# Reading a Nanobody Interface on Glutathione S-Transferase, Substitution by Substitution

The surface this binder covers is a mixed one. Loops near the start of the target chain offer proline, acidic side chains and exposed backbone. Helices from later in the chain add tryptophans, a leucine and small alanines, and a strand close to the end supplies an edge of valine and threonines. The target is glutathione S-transferase from Alphaproteobacteria, and the binder is a nanobody, a single antibody domain with three variable loops (CDRs).

Every structure and every binding effect described here is a model's prediction, not an experimental result.

Target sequence: MMLYTAADPAPNPRRVHLFLAAKALELPRTELSLLKREHKLPETLARNPRGQVPFLELDDGRVLAETISICRYLDELHPEPPMFGTTPFERAETDMWIRRVESALGVPVGLVWQHGHPLTARLVTQIPEMAAQARLRVAEAMTWLDQQLGEGAWLAGARPTMADITLLTTLDFAGWIGLPLPETLPALQSWHGRATARFAAQPVTTS

Starting nanobody: DVQLQASGGGSVQAGGSLRLSCVASQNLPLFPYLGWYRQVPGSQRERVALILNDRITYAGSVEGRFTISRDNAKNSIYLQMNNLKPEDSAVYYCRASFLDGYWGQGTQVTVSS

Modelled complex:
């Protein structure tokens, strides 16, 4: 199988890269240039009509897109260590937290990126008021996440999961675009250090 | 396109030091991801040092001996390598990325026993 991806630290590709590292799993990779719009070339669109990265092409030619779908499929093929839970409740709880992170934090971070960042000014018609509102939503989401995290906890219980990878990559992306993790959020700060050590400090190889 | 020019490699005896430099053709603060990788023949490139949003991370094999840094005024990334060992011998590549990733051309480091 082949992973079509983009460079770290783009948040969606990085979710899959950190998941693969956590599994000690290596896949053949093709890194597409987003600036040269290689993700929008006819051969790429023939594989993935949305023209988004990452996506996984199987040996039989089937394509799987969406980062959580890709990682869930690979978790089923390579069950150890489990990244999506092992019991019905653990699987539901992990899925719940992935959805909470995406809707409460990922969406508004994406809006700040699209409407408020200089690099996207040439890609979209920016609405400054949308970016301003989204910044408030990001701050609210970070405060809420800090309140949800207990001492030494992971999002979906006692073990790190794909929910934590999703949060880590989203918070790191927020940091690049001018939304650093506030020093006034001690549980989230502590969690960020633990998640970085667990997922992002490992050696990373490239093809 | 962004160009990265790596330099500072060379031959040194074990226990010695080298400082690698990488000069970017674009404004370095645009890149949240700045790293040094190394490659021995027949292996994949392995990341040894990273700056991501001012957080610095090292591979375990070089921690305490290598230091990554940046100088935004000079558009430069550095790798200070102290207490070099023969297993540190490799071609060293700098990388800068945001939307796309860019590689330097590599600089050879050779550490003799």
């Amino acid at each position: 199988m082949m992973l079509y991806t983009a460079a770290d630290p783009a948040p969606n590709p990085r979710r899959v890269h950190l998941f693969l590292a956590a599994k000690a799993l290596e896949l053949p990779r093709t890194e597409l240039s987003l600036l040269k719009r290689e993700h929008k070339l006819p051969e790429t669109l023939a594989r993935n009509p949305r023209g988004q990265v990452p996506f996984l092409e199987l040996d039989d030619g089937r394509v799987l897109a969406e980062t959580i779908s890709i990682c869930r499929y690979l978790d089923e093929l390579h069950p150890e260590p489990p990244m999506f839970g092992t019991t019905p409740f653990e699987r539901a709880e992990t899925d719940m937290w992935i959805r909470r992170v995406e809707s409460a934090l990922g969406v508004p971070v994406g809006l700040v990126w699209q409407h408020g960042h200089p690099l996207t000014a040439r890609l979209v018609t920016q609405i400054p008021e949308m970016a301003a509102q989204a910044r408030l939503r990001v701050a609210e989401a970070m405060t809420w996440l800090d309140q949800q995290l207990g001492e030494g906890a992971w999002l979906a219980g006692a073990r790190p999961t794909m929910a934590d990878i999703t949060l880590l990559t989203t918070l790191d992306f927020a940091g690049w675009i001018g939304l650093p993790l506030p020093e006034t959020l001690p549980a989230l700060q502590s969690w960020h250090g633990r998640a970085t050590a667990r997922f992002a400090a490992q050696p990373v190889t490239t093809s | 396109d962004v160009q990265l020019q790596a330099s500072g490699g060379g031959s040194v005896q074990a226990g010695g030091s080298l400082r690698l430099s990488c000069v970017a053709s674009q404004n370095l603060p645009l890149f949240p991801y700045l790293g040094w990788y190394r490659q021995v023949p027949g292996s994949q490139r392995e990341r040894v040092a990273l700056i991501l949003n001012d957080r610095i991370t090292y591979a375990g094999s070089v921690e305490g001996r290598f230091t990554i840094s940046r100088d935004n005024a000079k558009n430069s990334i550095y790798l200070q390598m102290n207490n070099l060992k023969p297993e540190d011998s490799a071609v060293y590549y700098c990388r800068a990325s945001f939307l796309d990733g860019y590689w330097g051309q590599g600089t050879q480091v050779t550490v003799s026993s």

Residues are numbered sequentially along each chain, not by an antibody scheme.

In the starting model, CDR1 places P32 and Y33 against the target's P9, with P32 also on W176 and Y33 also on D8. From CDR2, L52 packs on P9, the N53 side chain hydrogen-bonds to the backbone of D172, R55 hydrogen-bonds to H192, and T57 rests on A201. CDR3 contributes a salt bridge from R95 to E31, a hydrogen bond from the S97 side chain to the backbone of D8, greasy contacts from F98 and L99, and several hydrogen bonds from D100 to the S33–L35 loop. Each design below is compared with the incumbent, the best design so far.

## 1. T57I/Y102F

T57, in CDR2, packs on the target's A201. Y102, at the end of CDR3, makes only marginal contact with L35. The substitutions put isoleucine and phenylalanine there.

Predicted affinity increases, and this design becomes the incumbent. I57 now packs on T196, A200 and A201, while F102 touches L35 no more than the tyrosine did. The wider greasy contact at 57 probably helps, though the two changes were not separated. Framework residue R45 also gains packing on T206.

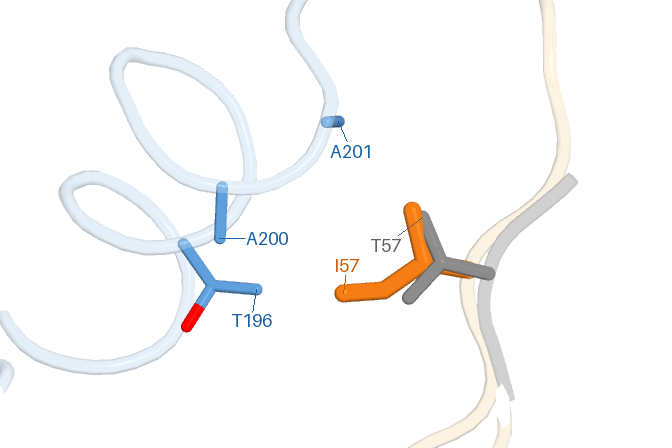
Close-up of T57I, with the old side chain in gray, the new one in orange and the target's T196, A200 and A201 in blue. Each close-up shows one of several predicted models, with close polar atoms joined by dashes; the text follows the consensus of the predictions, so the two can differ.

## 2. N53W/I57V

Both substitutions fall in CDR2. The N53 side chain hydrogen-bonds to the backbone of the target's D172 and packs on W176; I57 covers T196, A200 and A201.

Predicted affinity decreases sharply, so the incumbent stays. W53 actually gains contacts, packing on P9, D172, F173 and W176 and hydrogen-bonding to D172. V57, however, keeps only A201, and framework contacts from Q44, R45 and R47 to T205, T206 and V204 disappear. Tryptophan's bulk may disturb the fit, but the pair cannot be untangled.

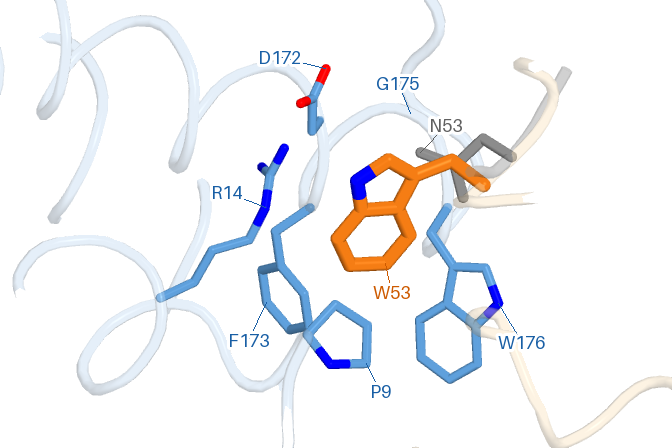
Close-up of N53W beside the target's P9, D172, F173 and W176.

## 3. L99A

L99, in CDR3, packs on the target's L35, W113 and W176. Alanine keeps the position nonpolar but removes most of the side chain.

Predicted binding is reduced, and the incumbent is retained. A99 still packs on L35 but no longer reaches either tryptophan. The likely reason is simple: less greasy surface is buried.

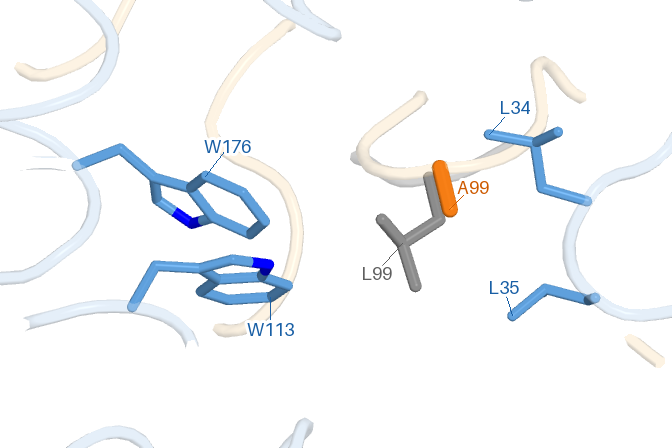
Close-up of L99A with the target's L34, L35, W113 and W176.

## 4. S97D

S97 sits in CDR3, where its side chain hydrogen-bonds to the backbone of the target's D8. Aspartate is also polar, but larger and negatively charged.

This substitution brings a large drop in predicted affinity and is not carried forward. The model does not place D97 with confidence, so its contacts cannot be read. A negative charge brought close to the acidic D8 is a plausible cause.

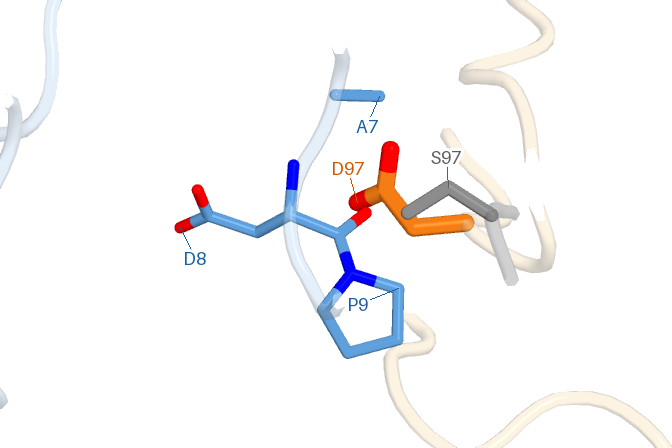
Close-up of S97D near the target's A7, D8 and P9.

## 5. R95H

R95, another CDR3 residue, forms a salt bridge with the target's E31. Histidine is shorter and, near neutral pH, mostly uncharged.

Predicted affinity decreases, leaving the incumbent in place. H95 has no lasting contact with the target, and P32 loses its packing on P9. Losing the positive charge opposite E31 probably accounts for much of the decline.

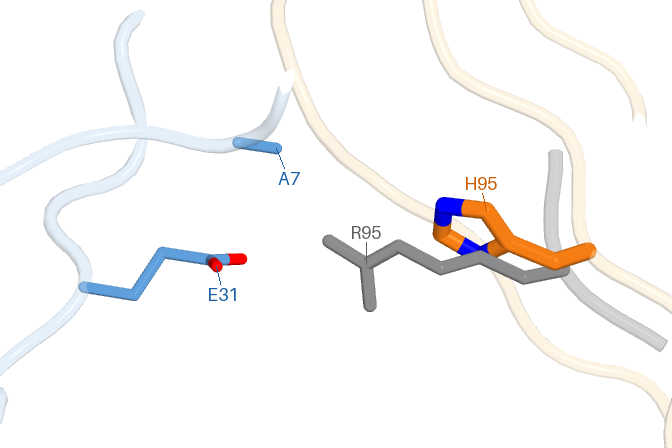
Close-up of R95H with the target's A7 and E31.

## 6. Y33K/R95K

Y33, in CDR1, packs on the target's D8 and P9, while R95 pairs with E31. Here both become lysine, which adds a positive charge at 33 and preserves one at 95.

Predicted binding is strongly reduced; the incumbent does not change. Neither lysine is positioned reliably in the model, so no new contacts can be described. Replacing an aromatic ring with a flexible charged chain at 33 may contribute, but this design does not show which substitution matters more.

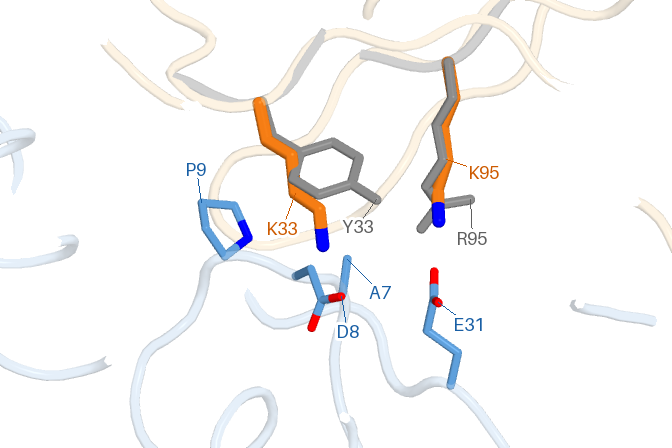
Close-up of Y33K/R95K, laid onto the earlier design's pose, with the target's A7, D8, P9 and E31.

## 7. S97I

The S97 side chain holds the backbone of the target's D8 through a hydrogen bond. Isoleucine is bulkier and entirely nonpolar.

Predicted affinity falls by a large margin, and S97 stays in the incumbent. The modelled position of I97 is too uncertain to interpret. Still, isoleucine's side chain cannot form a hydrogen bond, which probably leaves the serine's role unfilled.

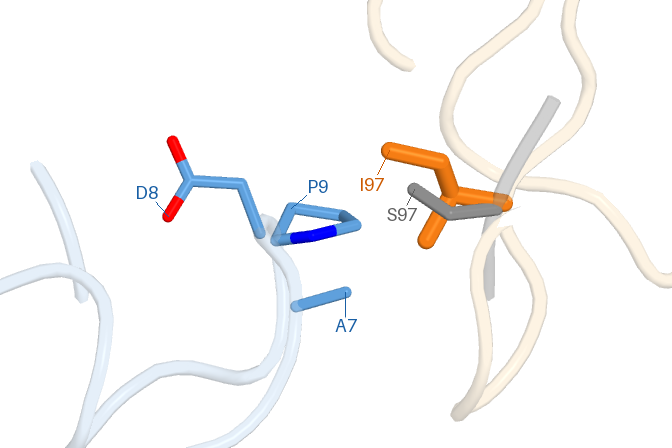
Close-up of S97I near the target's A7, D8 and P9.

## 8. L52N/S97H

L52, in CDR2, packs on the target's P9 and D172, and S97 hydrogen-bonds to the backbone of D8. Asparagine makes position 52 polar; histidine makes position 97 larger and aromatic.

The pair is predicted to bind far less strongly, so neither substitution is kept. The model settles on no dependable placement for N52 or H97. Less greasy surface at 52 and more bulk at 97 could both hurt, and their shares remain unknown.

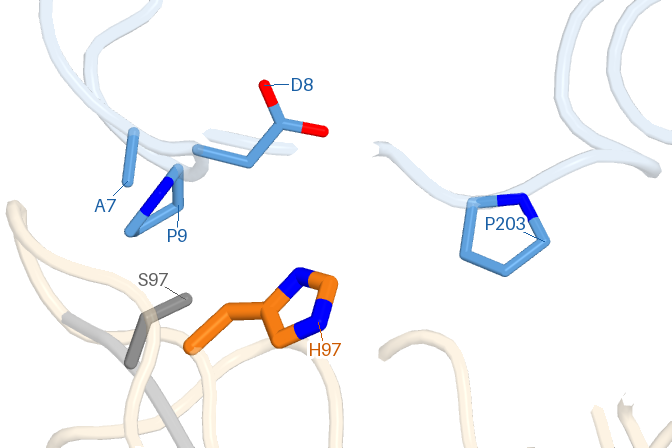
Close-up of S97H with the target's A7, D8, P9 and P203.

## 9. L52F

L52 packs on the target's P9 and D172. Phenylalanine remains nonpolar but brings a larger, flat ring.

Predicted binding is reduced, and the incumbent remains L52. F52 keeps both contacts and adds R14, so its own contacts do not explain the decline. Elsewhere, P32 loses P9 and R45 loses T206. Perhaps the larger ring fits only at the expense of its neighbors.

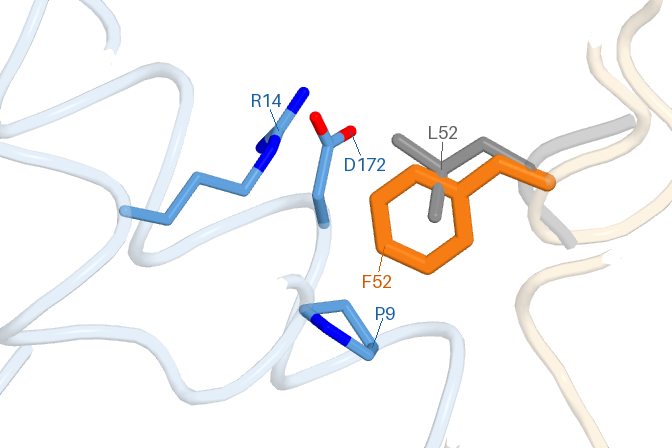
Close-up of L52F with the target's P9, R14 and D172.

## 10. Y33D/F98L

Y33 packs on the target's D8 and P9. F98, in CDR3, packs on L35, L119 and W176. The substitutions place an acid at 33 and a smaller, non-aromatic greasy residue at 98.

Predicted affinity decreases greatly; the incumbent carries on unchanged. Neither new side chain has a trustworthy modelled position. Aspartate near the target's D8 could be unfavorable because the two charges repel, but the effect of F98L cannot be judged from this pair.

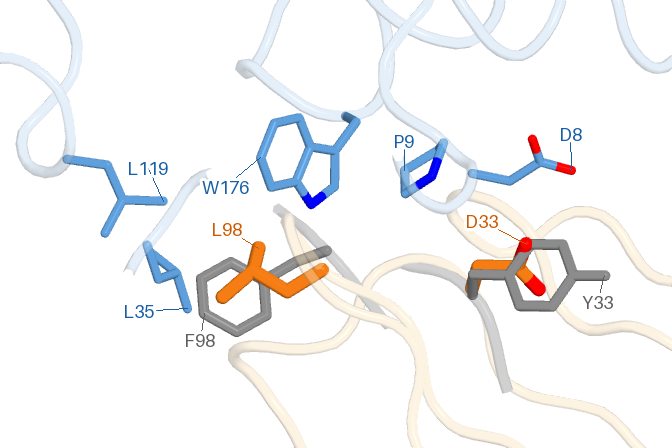
Close-up of Y33D/F98L with the target's D8, P9, L35, L119 and W176.

## 11. P32W

P32, in CDR1, packs on the target's P9 and W176. Tryptophan offers a far larger aromatic surface at the same spot.

Predicted binding is much reduced, and P32 is retained. The model gives no reliable position for W32, leaving the contacts silent on the cause. Its size is a reasonable suspect, since the compact proline already sits against both target residues.

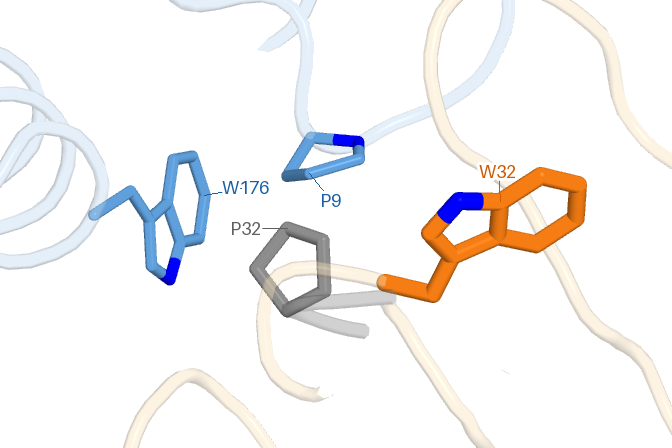
Close-up of P32W with the target's P9 and W176.

## 12. S97G

The S97 side chain hydrogen-bonds to the backbone of the target's D8. Glycine removes that side chain altogether.

The outcome is a steep decrease in predicted affinity, with the incumbent unaltered. G97 makes only slight contact with D8 and P9, and Y37 and R45 lose their contacts with T206. The missing hydroxyl group, and with it the hydrogen bond, is the likeliest reason.

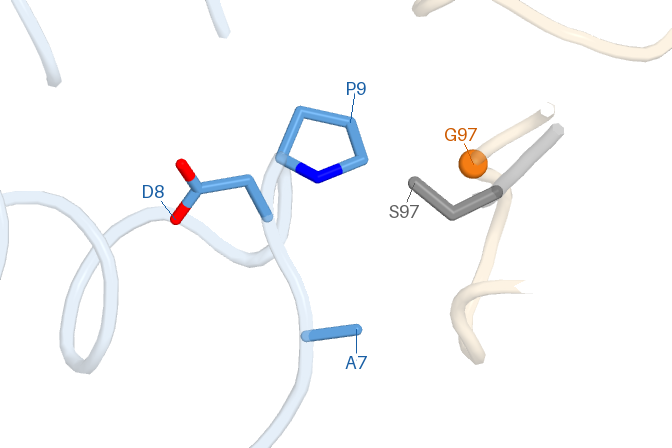
Close-up of S97G with the target's A7, D8 and P9.

## 13. Y33D

Y33 packs on the target's D8 and P9. This design tests aspartate there alone, with F98 left in place.

Predicted affinity again drops sharply, and the incumbent stands. D33 keeps P9 but loses D8. The R95 side chain gains a hydrogen bond to the backbone of D8, while Y37, R45 and R47 lose packing on the target's final strand. Losing the aromatic ring and placing an acid near D8 are both likely costs.

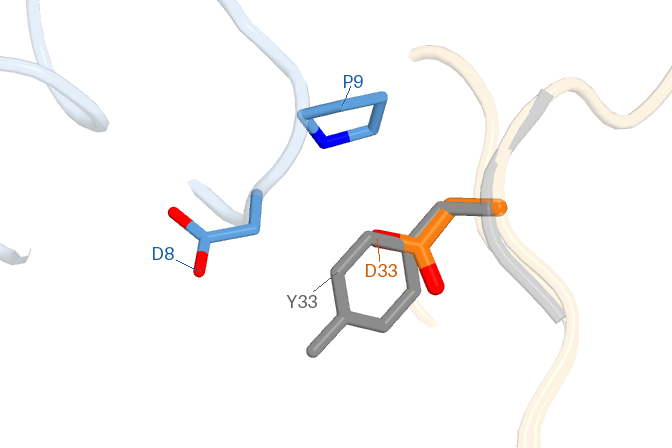
Close-up of Y33D with the target's D8 and P9.

## 14. F98A

F98 packs on the target's L35, L119 and W176. Alanine is far smaller, though still nonpolar.

Predicted affinity increases, and F98A joins T57I and Y102F in the new incumbent. A98 keeps only W176, but the neighboring L99 gains packing on L34 and L119, and Q44 gains T206. A smaller residue at 98 may leave L99 more room to settle against the greasy surface.

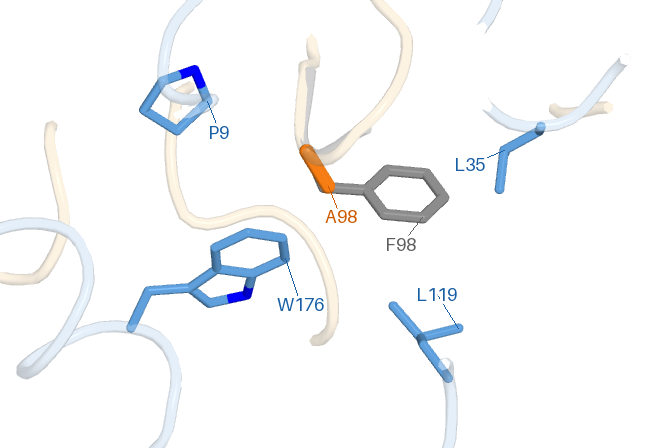
Close-up of F98A with the target's P9, L35, L119 and W176.

## 15. L52M

In the updated incumbent, L52 still packs on the target's P9 and D172. Methionine is similarly greasy but longer and more flexible.

Predicted binding is reduced, so leucine stays. M52 packs on R14 and D172 but gives up P9, and R45 loses its packing on T206. The longer chain seems to exchange a greasy contact for one beside a charged residue, probably a poor trade.

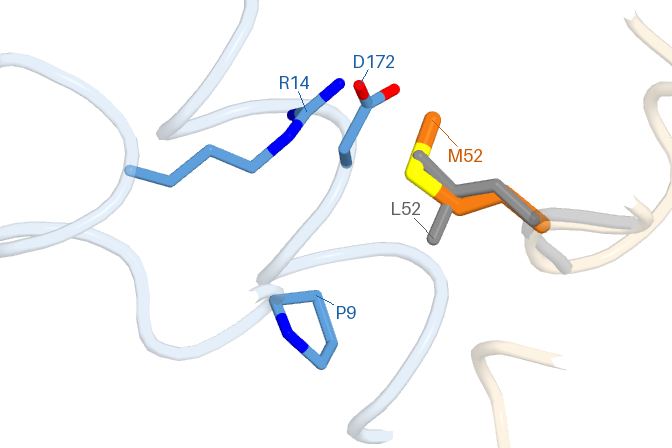
Close-up of L52M with the target's P9, R14 and D172.

## 16. Y33F/L52F

Y33 packs on the target's D8 and P9, and L52 on P9 and D172. Phenylalanine at 33 keeps the ring without the hydroxyl; at 52 it adds bulk.

Predicted affinity decreases, and neither substitution is adopted. F33 preserves both of tyrosine's contacts, and F52 adds R14 to those of leucine. Yet P32 loses P9, while Y37 and R45 lose T206. Bulk at 52 may be to blame, but the cost of removing the hydroxyl is not isolated.

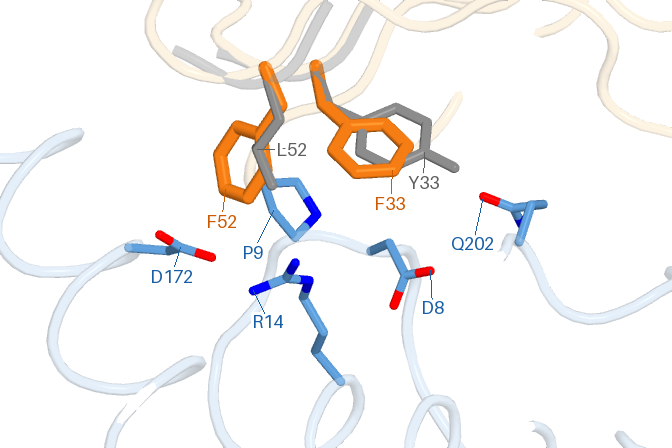
Close-up of Y33F/L52F with the target's D8, P9, R14, D172 and Q202.

## 17. Y33K

Y33 packs on the target's D8 and P9. Lysine now replaces it alone, bringing a positive charge toward the acidic D8.

Predicted binding is greatly reduced, and Y33 is kept. K33 nevertheless packs on both residues and forms a salt bridge with D8, so the local contacts do not account for the result. R45 loses its contacts with T206 and R47 its packing on V204, while R47 gains A201. The lost aromatic ring may matter more than the added charge pair.

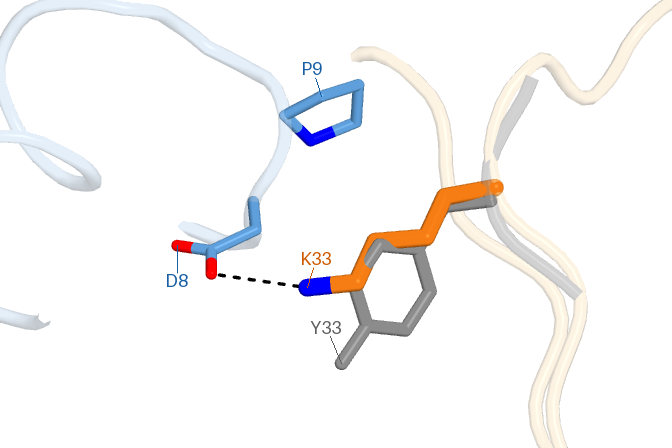
Close-up of Y33K with the target's D8 and P9.

## 18. R95S

R95 forms a salt bridge with the target's E31. Serine is short and uncharged.

Predicted affinity decreases by a wide margin, and the incumbent is unchanged. S95 finds no stable partner on the target; Q44 also loses T206, and L52 loses P9. The absence of a positive charge opposite E31 is the most direct explanation.

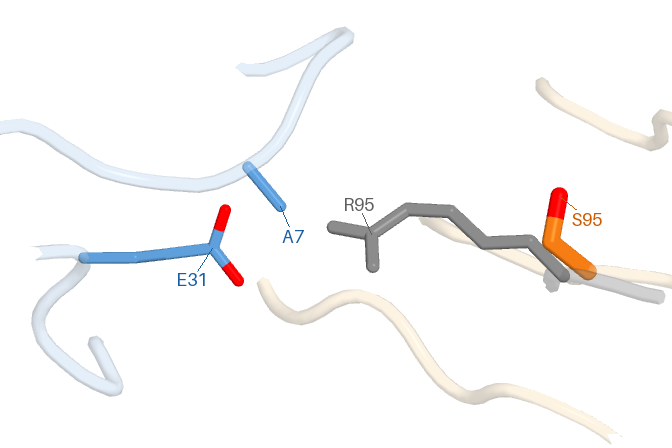
Close-up of R95S with the target's A7 and E31.

## The best design

The best design overall is design 14, which carries T57I, Y102F and F98A. Its predicted affinity is much higher than that of the starting nanobody, and its interface is modelled with confidence.

Final nanobody: DVQLQASGGGSVQAGGSLRLSCVASQNLPLFPYLGWYRQVPGSQRERVALILNDRIIYAGSVEGRFTISRDNAKNSIYLQMNNLKPEDSAVYYCRASALDGFWGQGTQVTVSS

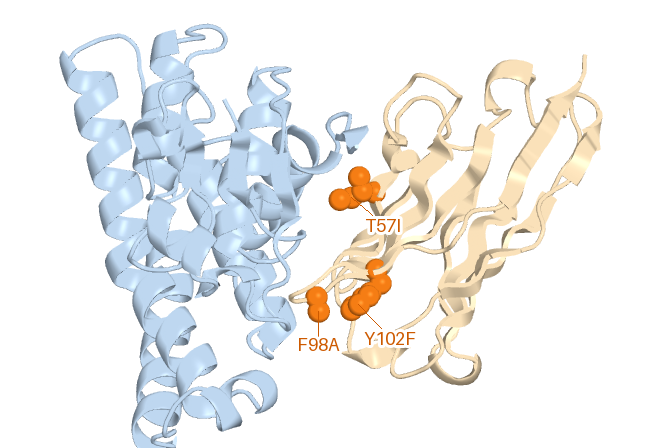
The whole final complex, with the target in pale blue, the binder in pale orange and the side chains that differ from the start as orange spheres.

## What this target wants from a binder

The predictions favor a binder that meets each part of this surface with a different kind of side chain. At binder position 97, they favor serine, small and able to hydrogen-bond to the backbone of the target's D8. Acidic, greasy and missing side chains all fare much worse, as does histidine, though that was tested only alongside L52N. At 95, arginine suits the acidic E31. Histidine and serine lose the salt bridge; lysine remains unresolved because it was tried only with Y33K.

Around the target's P9, the predictions favor an aromatic residue at 33, compact proline at 32 and leucine at 52. Charge of either sign at 33 is costly, even when it forms a salt bridge. Phenylalanine there keeps the contacts, but its own effect is unknown. At 52, a bulkier ring or a longer chain is predicted to weaken binding.

On the greasy helical surface, L99 deserves its full side chain, while alanine at 98 is preferred to phenylalanine. Isoleucine at 57 covers the small residues T196, A200 and A201 well, although its benefit was never separated from that of Y102F. Asparagine at 53 is the safer choice over tryptophan, with the caveat that I57V accompanied that test. R55 and D100 also make hydrogen bonds in the final model, but no substitution tested them.

The broader lesson is to avoid judging a substitution by its new contacts alone. Several designs gain contacts at the changed position yet lose others along the target's final strand, and their predicted affinity falls. On this surface, the predictions favor side chains that fit their own site without disturbing the rest.